# Fitting a minibinder to a haloacid dehalogenase

A tryptophan, with its broad, flat ring, is the most distinctive residue of this site on the haloacid dehalogenase of Alloscardovia macacae. Hydrophobic side chains, acidic groups and loops surround it.

Target: MTIRAAIFDFDGTLFDSMPIWENLSSAYLLSLGFTPQADLEDVVVTMSLEDAARYFRSEYGVTKSVDEILADIHERIDHAYRYEVLPKPGIPEFLGSLALQGVRMGIATATDRKFIELALERCGLAHYFATIVTSVDVGTSKREPDIYREALRRLHAERHETLVFEDALHAAQTAARDGFTVVGVPDASEPNQAALKDISTYYVEENRYEDCINYSGQ

Starting binder, 68 residues: MLSQEFLDMFRPARYRMIRRKYFSSGNGSDESVVEAFRSLFDSEEEFRAFLDRNFGGYEAFLEDLAAR

In silico complex, binder last:
Amino acid sequence: MTIRAAIFDFDGTLFDSMPIWENLSSAYLLSLGFTPQADLEDVVVTMSLEDAARYFRSEYGVTKSVDEILADIHERIDHAYRYEVLPKPGIPEFLGSLALQGVRMGIATATDRKFIELALERCGLAHYFATIVTSVDVGTSKREPDIYREALRRLHAERHETLVFEDALHAAQTAARDGFTVVGVPDASEPNQAALKDISTYYVEENRYEDCINYSGQ
Amino acid sequence: MLSQEFLDMFRPARYRMIRRKYFSSGNGSDESVVEAFRSLFDSEEEFRAFLDRNFGGYEAFLEDLAAR
């Protein structure tokens, strides 16, 4: 199999961004100068973000409106992508290696394009990607293969010469069922690592991405 | 106002946190996780639509939950 294209998920695959989403309530209250109580995460984990905002107001005395709290949290996510999130270990070196081999690269993501572009530009990686396709662009989630098909089309590649990199079992299943060769990327946010490995043609171990290119499969 | 893109990142994160809380305690069941996660949504319709988009439907969601 000669690899000529690669399609990457962003969050949990290219960048170690999942913790930002898991810690946003505590991080928000800290940013306002409050000390989160020991029970904060237990209390808010079953709440919508709107209800969590109401809880911040009633239990911590946050004086901002619910809408202002939600806007602040959105801005904190923007800030994290703009200034803080880092590539997964080994990714910058691997992208450079793919570029030297003439592999065309694209991103397929459920995340807002603006966040992706901010992080890529800050880390000097934006120039590697010929295209970024979002769920909004195709009008479907990664339960449907549309996003991978569109990325493939924009890269002018065929399925048999293309790798799809994913860290989420559900998305990897979609790509595999649609005939893509899937490379599973471990991320702590995916609870079903063994299942991801089982459906993947190759599973990245110890941040060693190059082995998937050296795999001379069919 | 929260976009669908934001919610599609936020809600899976909450699902993972709920799993860890309920299963690490030893008192959790698959049903208790489903009920807790469902409580993040305003309606059953919204919940099922989310599961369709992010898990391939309700049955696939239950399979994902049971796999761990």

The structures and binding effects described here are all computed, and none is measured. Each trial makes substitutions in the template, the best binder so far.

## Trial 1: L to N at position 40

How does an amide fare in place of leucine in helix 2?

Result: The substitution is predicted to be beneficial and enters the template. Leucine rests against target T46 and M47. Asparagine keeps the M47 contact and hydrogen-bonds to the backbone of target V45, as binder R14 now does too. These bonds may outweigh the one lost from binder S39 to target T46.

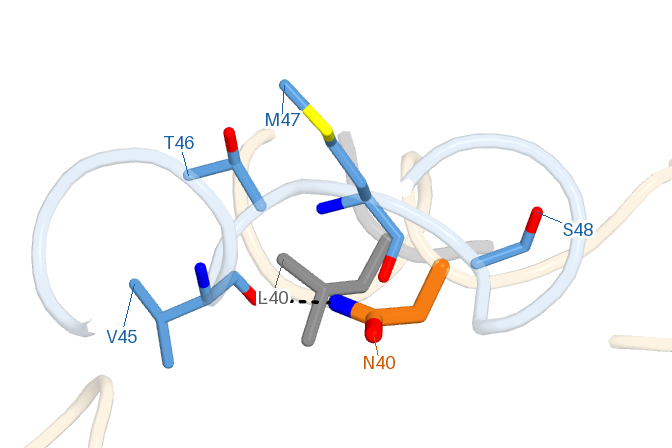
L to N at position 40 near target V45, T46 and M47, with the old side chain gray, the new one orange and the target's residues blue. Only one of the repeated predictions is pictured each time, with dashes for its possible hydrogen bonds; the text counts only contacts that most of the models share.

## Trial 2: R to H at position 14, N to H at 40, A to G at 60

What do two histidines and a glycine do?

Result: The design is far less likely to bind, by the model, which cannot place it reliably. In the template, binder R14 bonds to the backbone of target V44, V45 and M47, N40 bonds to V45, and A60 only grazes target R143. Histidine may be unable to reproduce those bonds, but no single substitution can be blamed.

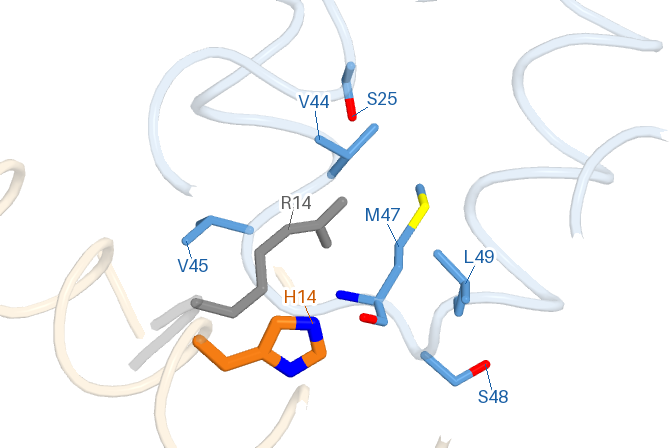
R to H at position 14, near target V44, V45 and M47.

## Trial 3: I to F at position 18

What follows from an aromatic ring at this spot in helix 1?

Result: It is predicted to be strongly deleterious, leaving no trustworthy bound structure. Isoleucine sits against target V45, where a rigid ring is perhaps too bulky.

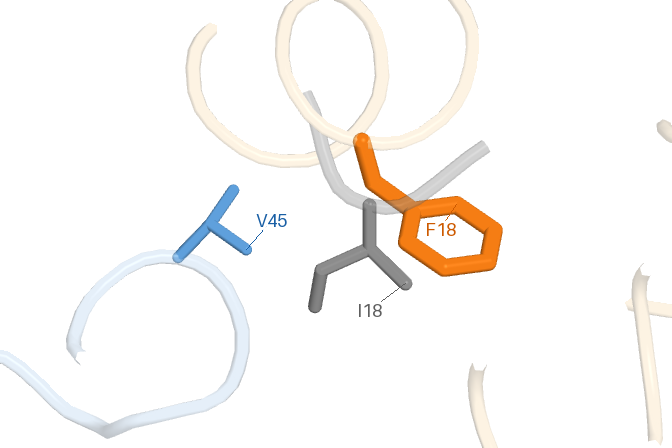
I to F at position 18, beside target V45.

## Trial 4: R to Y at position 11

How does helix 1 respond to exchanging a charge for a ring?

Result: By the model, binding becomes more likely, and Y11 joins the template. Neither side chain touches the target consistently here, and binder R14 loses its bond to target V45, so the contacts do not explain the gain.

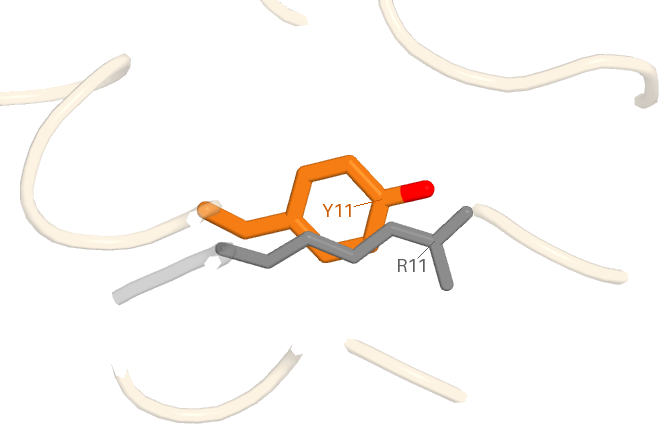
R to Y at position 11, with no target residue close enough to draw.

## Trial 5: R to H at position 16

What happens when this helix 1 arginine becomes histidine?

Result: The substitution is predicted to be deleterious. Arginine lies against target S189, whereas histidine only brushes S189 and H170. Binder F6 also leaves target L49, but other contacts form, so the cause is uncertain.

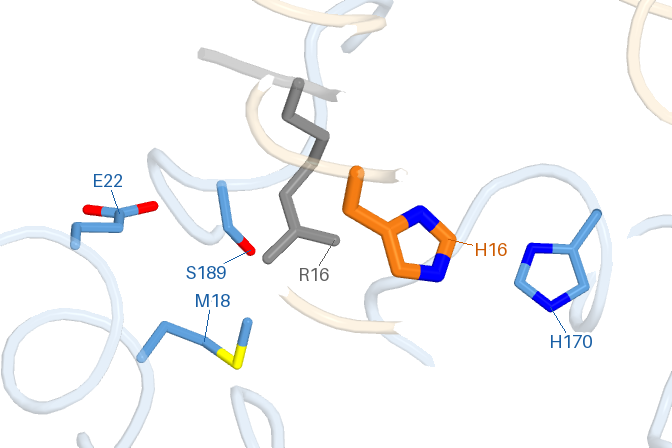
R to H at position 16, near target H170 and S189.

## Trial 6: F to L at position 55

What does a smaller hydrophobe do in helix 3?

Result: This design is less likely to bind, by the model. Phenylalanine leans on target R143, while leucine merely skims target H170. The salt bridge to R143 passes from binder D64 to D52, suggesting that this edge of the interface rearranges.

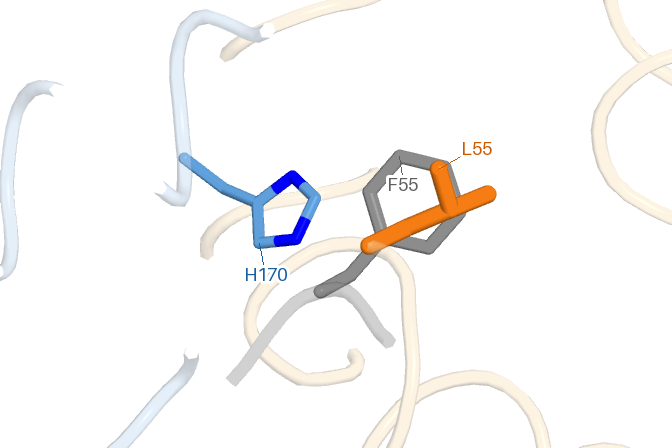
F to L at position 55 near target H170, with the old binder laid onto the new pose.

## Trial 7: E to A at position 5

What comes of removing an acid early in helix 1?

Result: The prediction is neutral, and the template stays. Glutamate sits near the like-charged target D112, and alanine touches it without that repulsion, which apparently costs little.

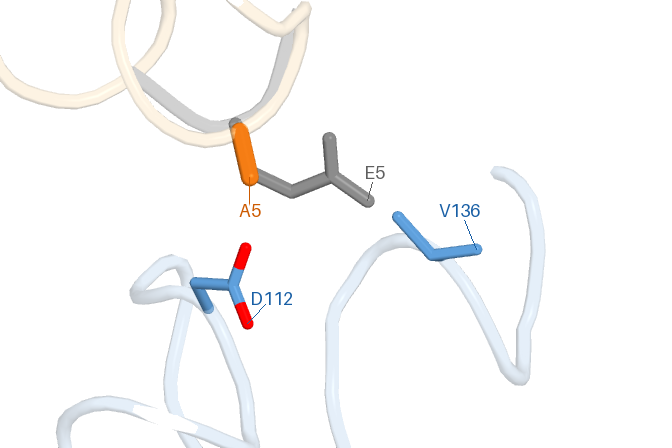
E to A at position 5, near target D112 and V136.

## Trial 8: P to M at position 12, S to T at 29, F to L at 55

How does leucine 55 fare alongside substitutions in helix 1 and a loop?

Result: The combination is predicted to be beneficial, and all three enter the template. Binder M12 grazes target H170, which proline did not, T29 makes no lasting contact, and L55 only skims target S141 and R143. Binder F6 and M9 gain contact with target F115. Replacing proline may steady helix 1, though this is not tested alone.

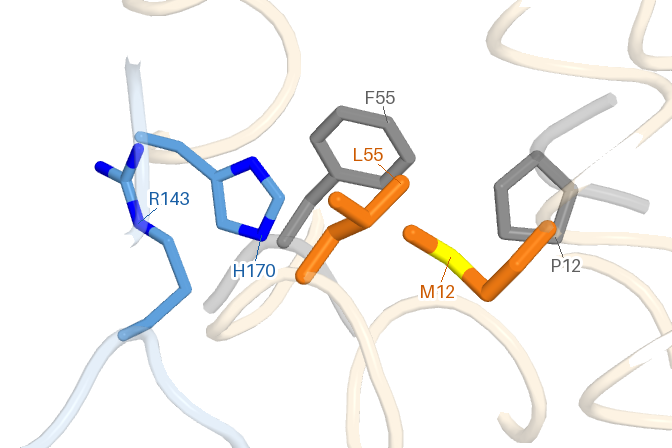
F to L at position 55 and P to M at position 12, with target R143 and H170.

## Trial 9: F to I at position 6, M to Y at 12, R to Y at 19

What is the effect of moving aromatic bulk along helix 1?

Result: The set is predicted to be neutral and is not kept. Binder I6 retains target W21 and F115 but loses H74 and I77. Y12 hydrogen-bonds to target H170, and Y19 trades a salt bridge with target E190 for a hydrogen bond to N192. Gains and losses may cancel.

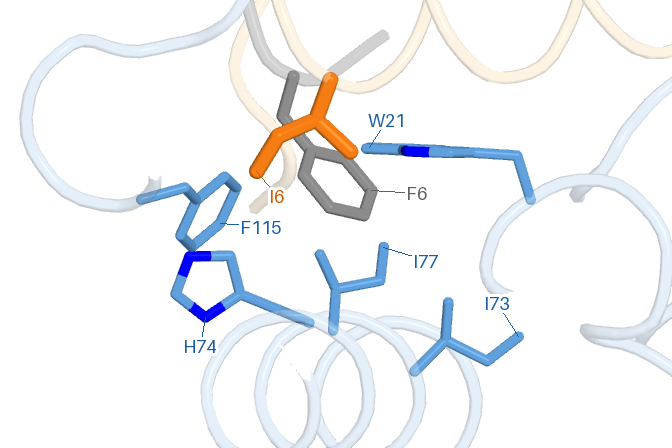
F to I at position 6, near target W21, H74, I77 and F115.

## Trial 10: R to L at position 20

How does a hydrophobe compare with arginine here in helix 1?

Result: By the model, binding is about as likely as before. The salt bridge to target E22 disappears and leucine only brushes the target loop around S189, so the bridge seems dispensable.

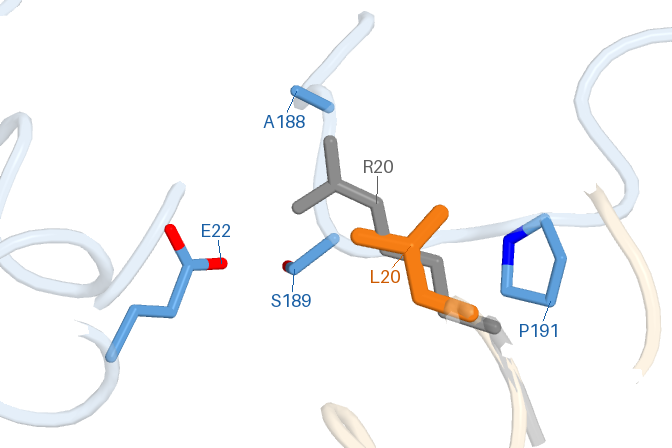
R to L at position 20, near target E22, S189 and P191.

## Trial 11: A to S at position 13

What does an added hydroxyl do midway along helix 1?

Result: The predicted effect is neutral. Both residues sit against target W21, probably because both are small enough to fit.

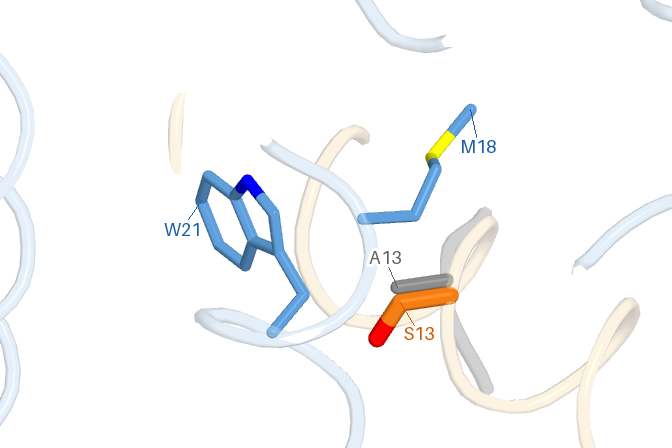
A to S at position 13, beside target M18 and W21.

## Trial 12: R to L at position 16

How does leucine fare at this helix 1 position?

Result: It is predicted to be neutral. In this template, arginine forms a salt bridge with target D167 and a hydrogen bond with S189, and leucine makes neither. Histidine's earlier penalty, on a different template, therefore probably reflects more than the loss of arginine.

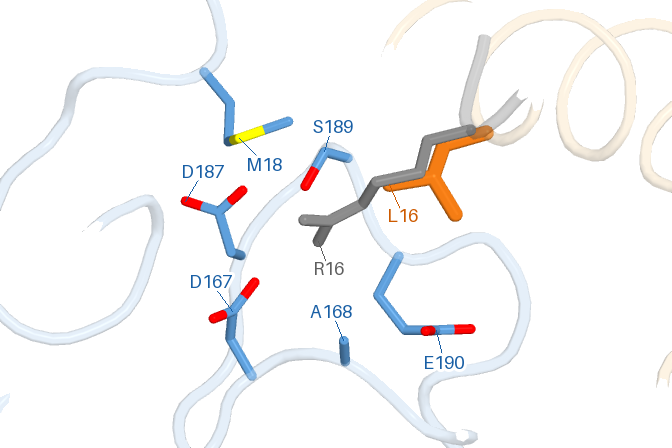
R to L at position 16, near target M18, D167 and S189.

## Trial 13: M to L at position 9, I to L at 18, N to L at 40

What do three leucines do together?

Result: The likelihood of binding is about unchanged, by the model, and the template stands. Binder L9 keeps target W21, T111, D112 and F115, and L18 keeps target V45. L40 cannot hydrogen-bond to V45, but binder S39 regains its bond to target T46, which may compensate.

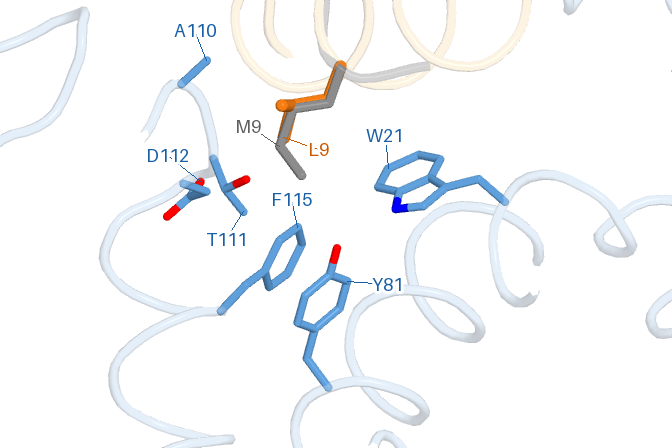
M to L at position 9, among target W21, T111, D112 and F115.

## Trial 14: F to L at position 10, N to Q at 40, R to Y at 68

What follows from a smaller hydrophobe, a longer amide and a terminal ring?

Result: Together they are predicted to be deleterious. Binder L10 keeps target W21 and L49 but exchanges L24 for I73. Q40 preserves the bond to target V45, and Y68 adds packing and a hydrogen bond at target E190. Losing the ring at 10 is a plausible but unproven cause.

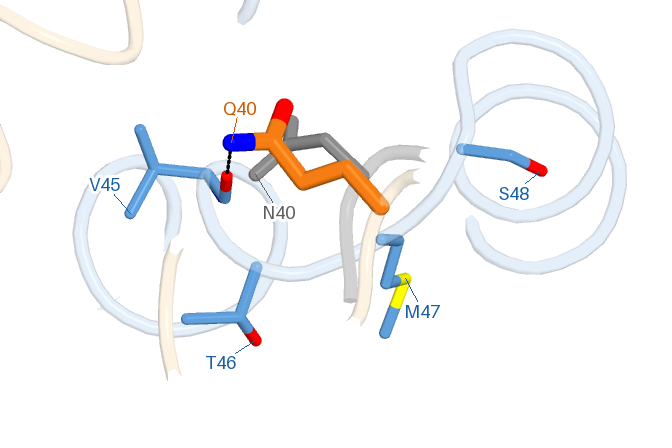
N to Q at position 40, near target V45, T46 and M47.

## Trial 15: M to K at position 17

What does another positive charge do in helix 1?

Result: The substitution is predicted to be neutral. Like methionine, lysine lies against target V45, and it adds a salt bridge to target E41 and a hydrogen bond to E22's backbone. Binder M9 loses target T111, D112 and F115, perhaps offsetting this.

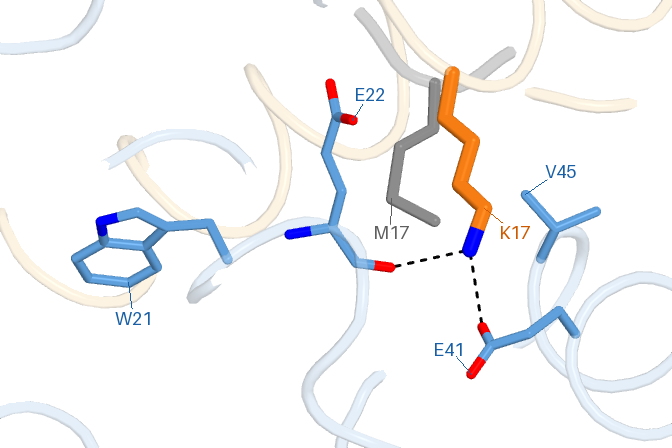
M to K at position 17, near target E22, E41 and V45.

## Trial 16: A to Q at position 13, N to L at 40, L to F at 55

How do two starting residues fare when restored alongside a glutamine?

Result: The model makes binding less likely. Binder Q13 still touches target W21, but binder F6 no longer does. L40 gives up the bond to target V45, and F55 meets target S141. Glutamine may crowd the tryptophan, though the effects cannot be separated.

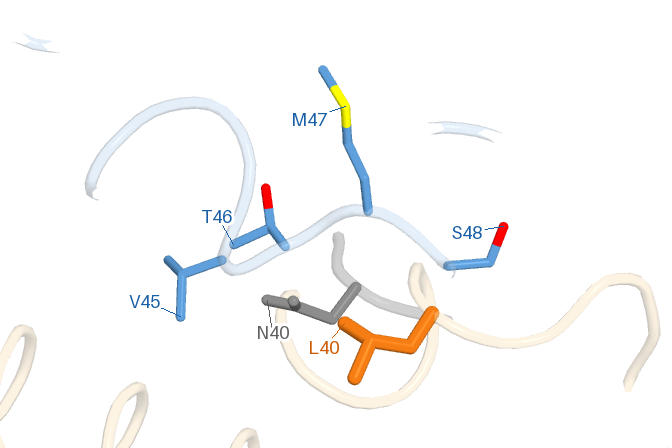
N to L at position 40, near target V45, T46 and M47.

## Trial 17: R to Q at position 20

What does an uncharged polar residue do here?

Result: This substitution is predicted to be neutral. Glutamine replaces the salt bridge to target E22 with a hydrogen bond to target A188's backbone, again suggesting that the charge is optional.

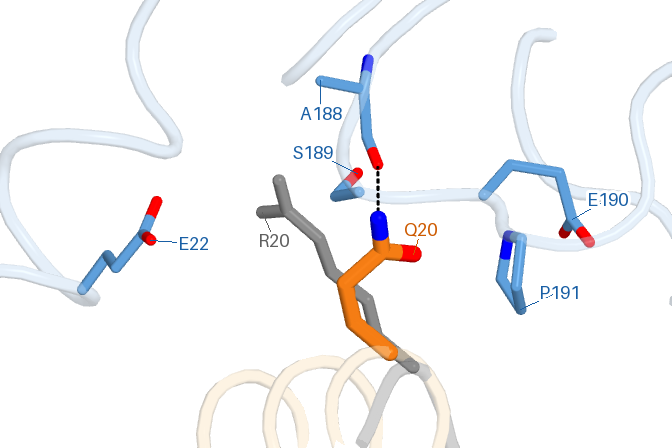
R to Q at position 20, near target E22 and A188.

## The final design

The overall best is the template from trial 8, carrying N40, Y11, M12, T29 and L55. It has a confidently modelled interface and is far more likely to bind than the start, by the model.

Final binder: MLSQEFLDMFYMARYRMIRRKYFSSGNGTDESVVEAFRSNFDSEEEFRAFLDRNLGGYEAFLEDLAAR

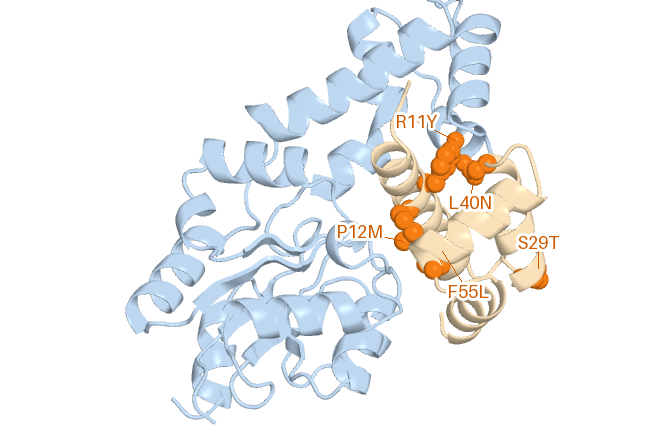
The final complex, with the target pale blue, the binder pale orange and the side chains that differ from the start as orange spheres.

## What this target wants

The predictions favor a hydrophobic face on helix 1 around target W21: binder F6 and F10, methionine or leucine at 9, and a small residue at 13. Beside target V45, they favor an aliphatic residue at 18, with R14 and N40 hydrogen-bonding to the target's backbone, although R14 is never changed alone. They also favor tyrosine over arginine at 11, for unclear reasons.

Charge at binder positions 5, 16, 17 and 20 makes little predicted difference in itself, and the preference at 55 seems to depend on context. The predictions argue against phenylalanine at 18, histidine at 16, and the combinations in trials 2, 14 and 16.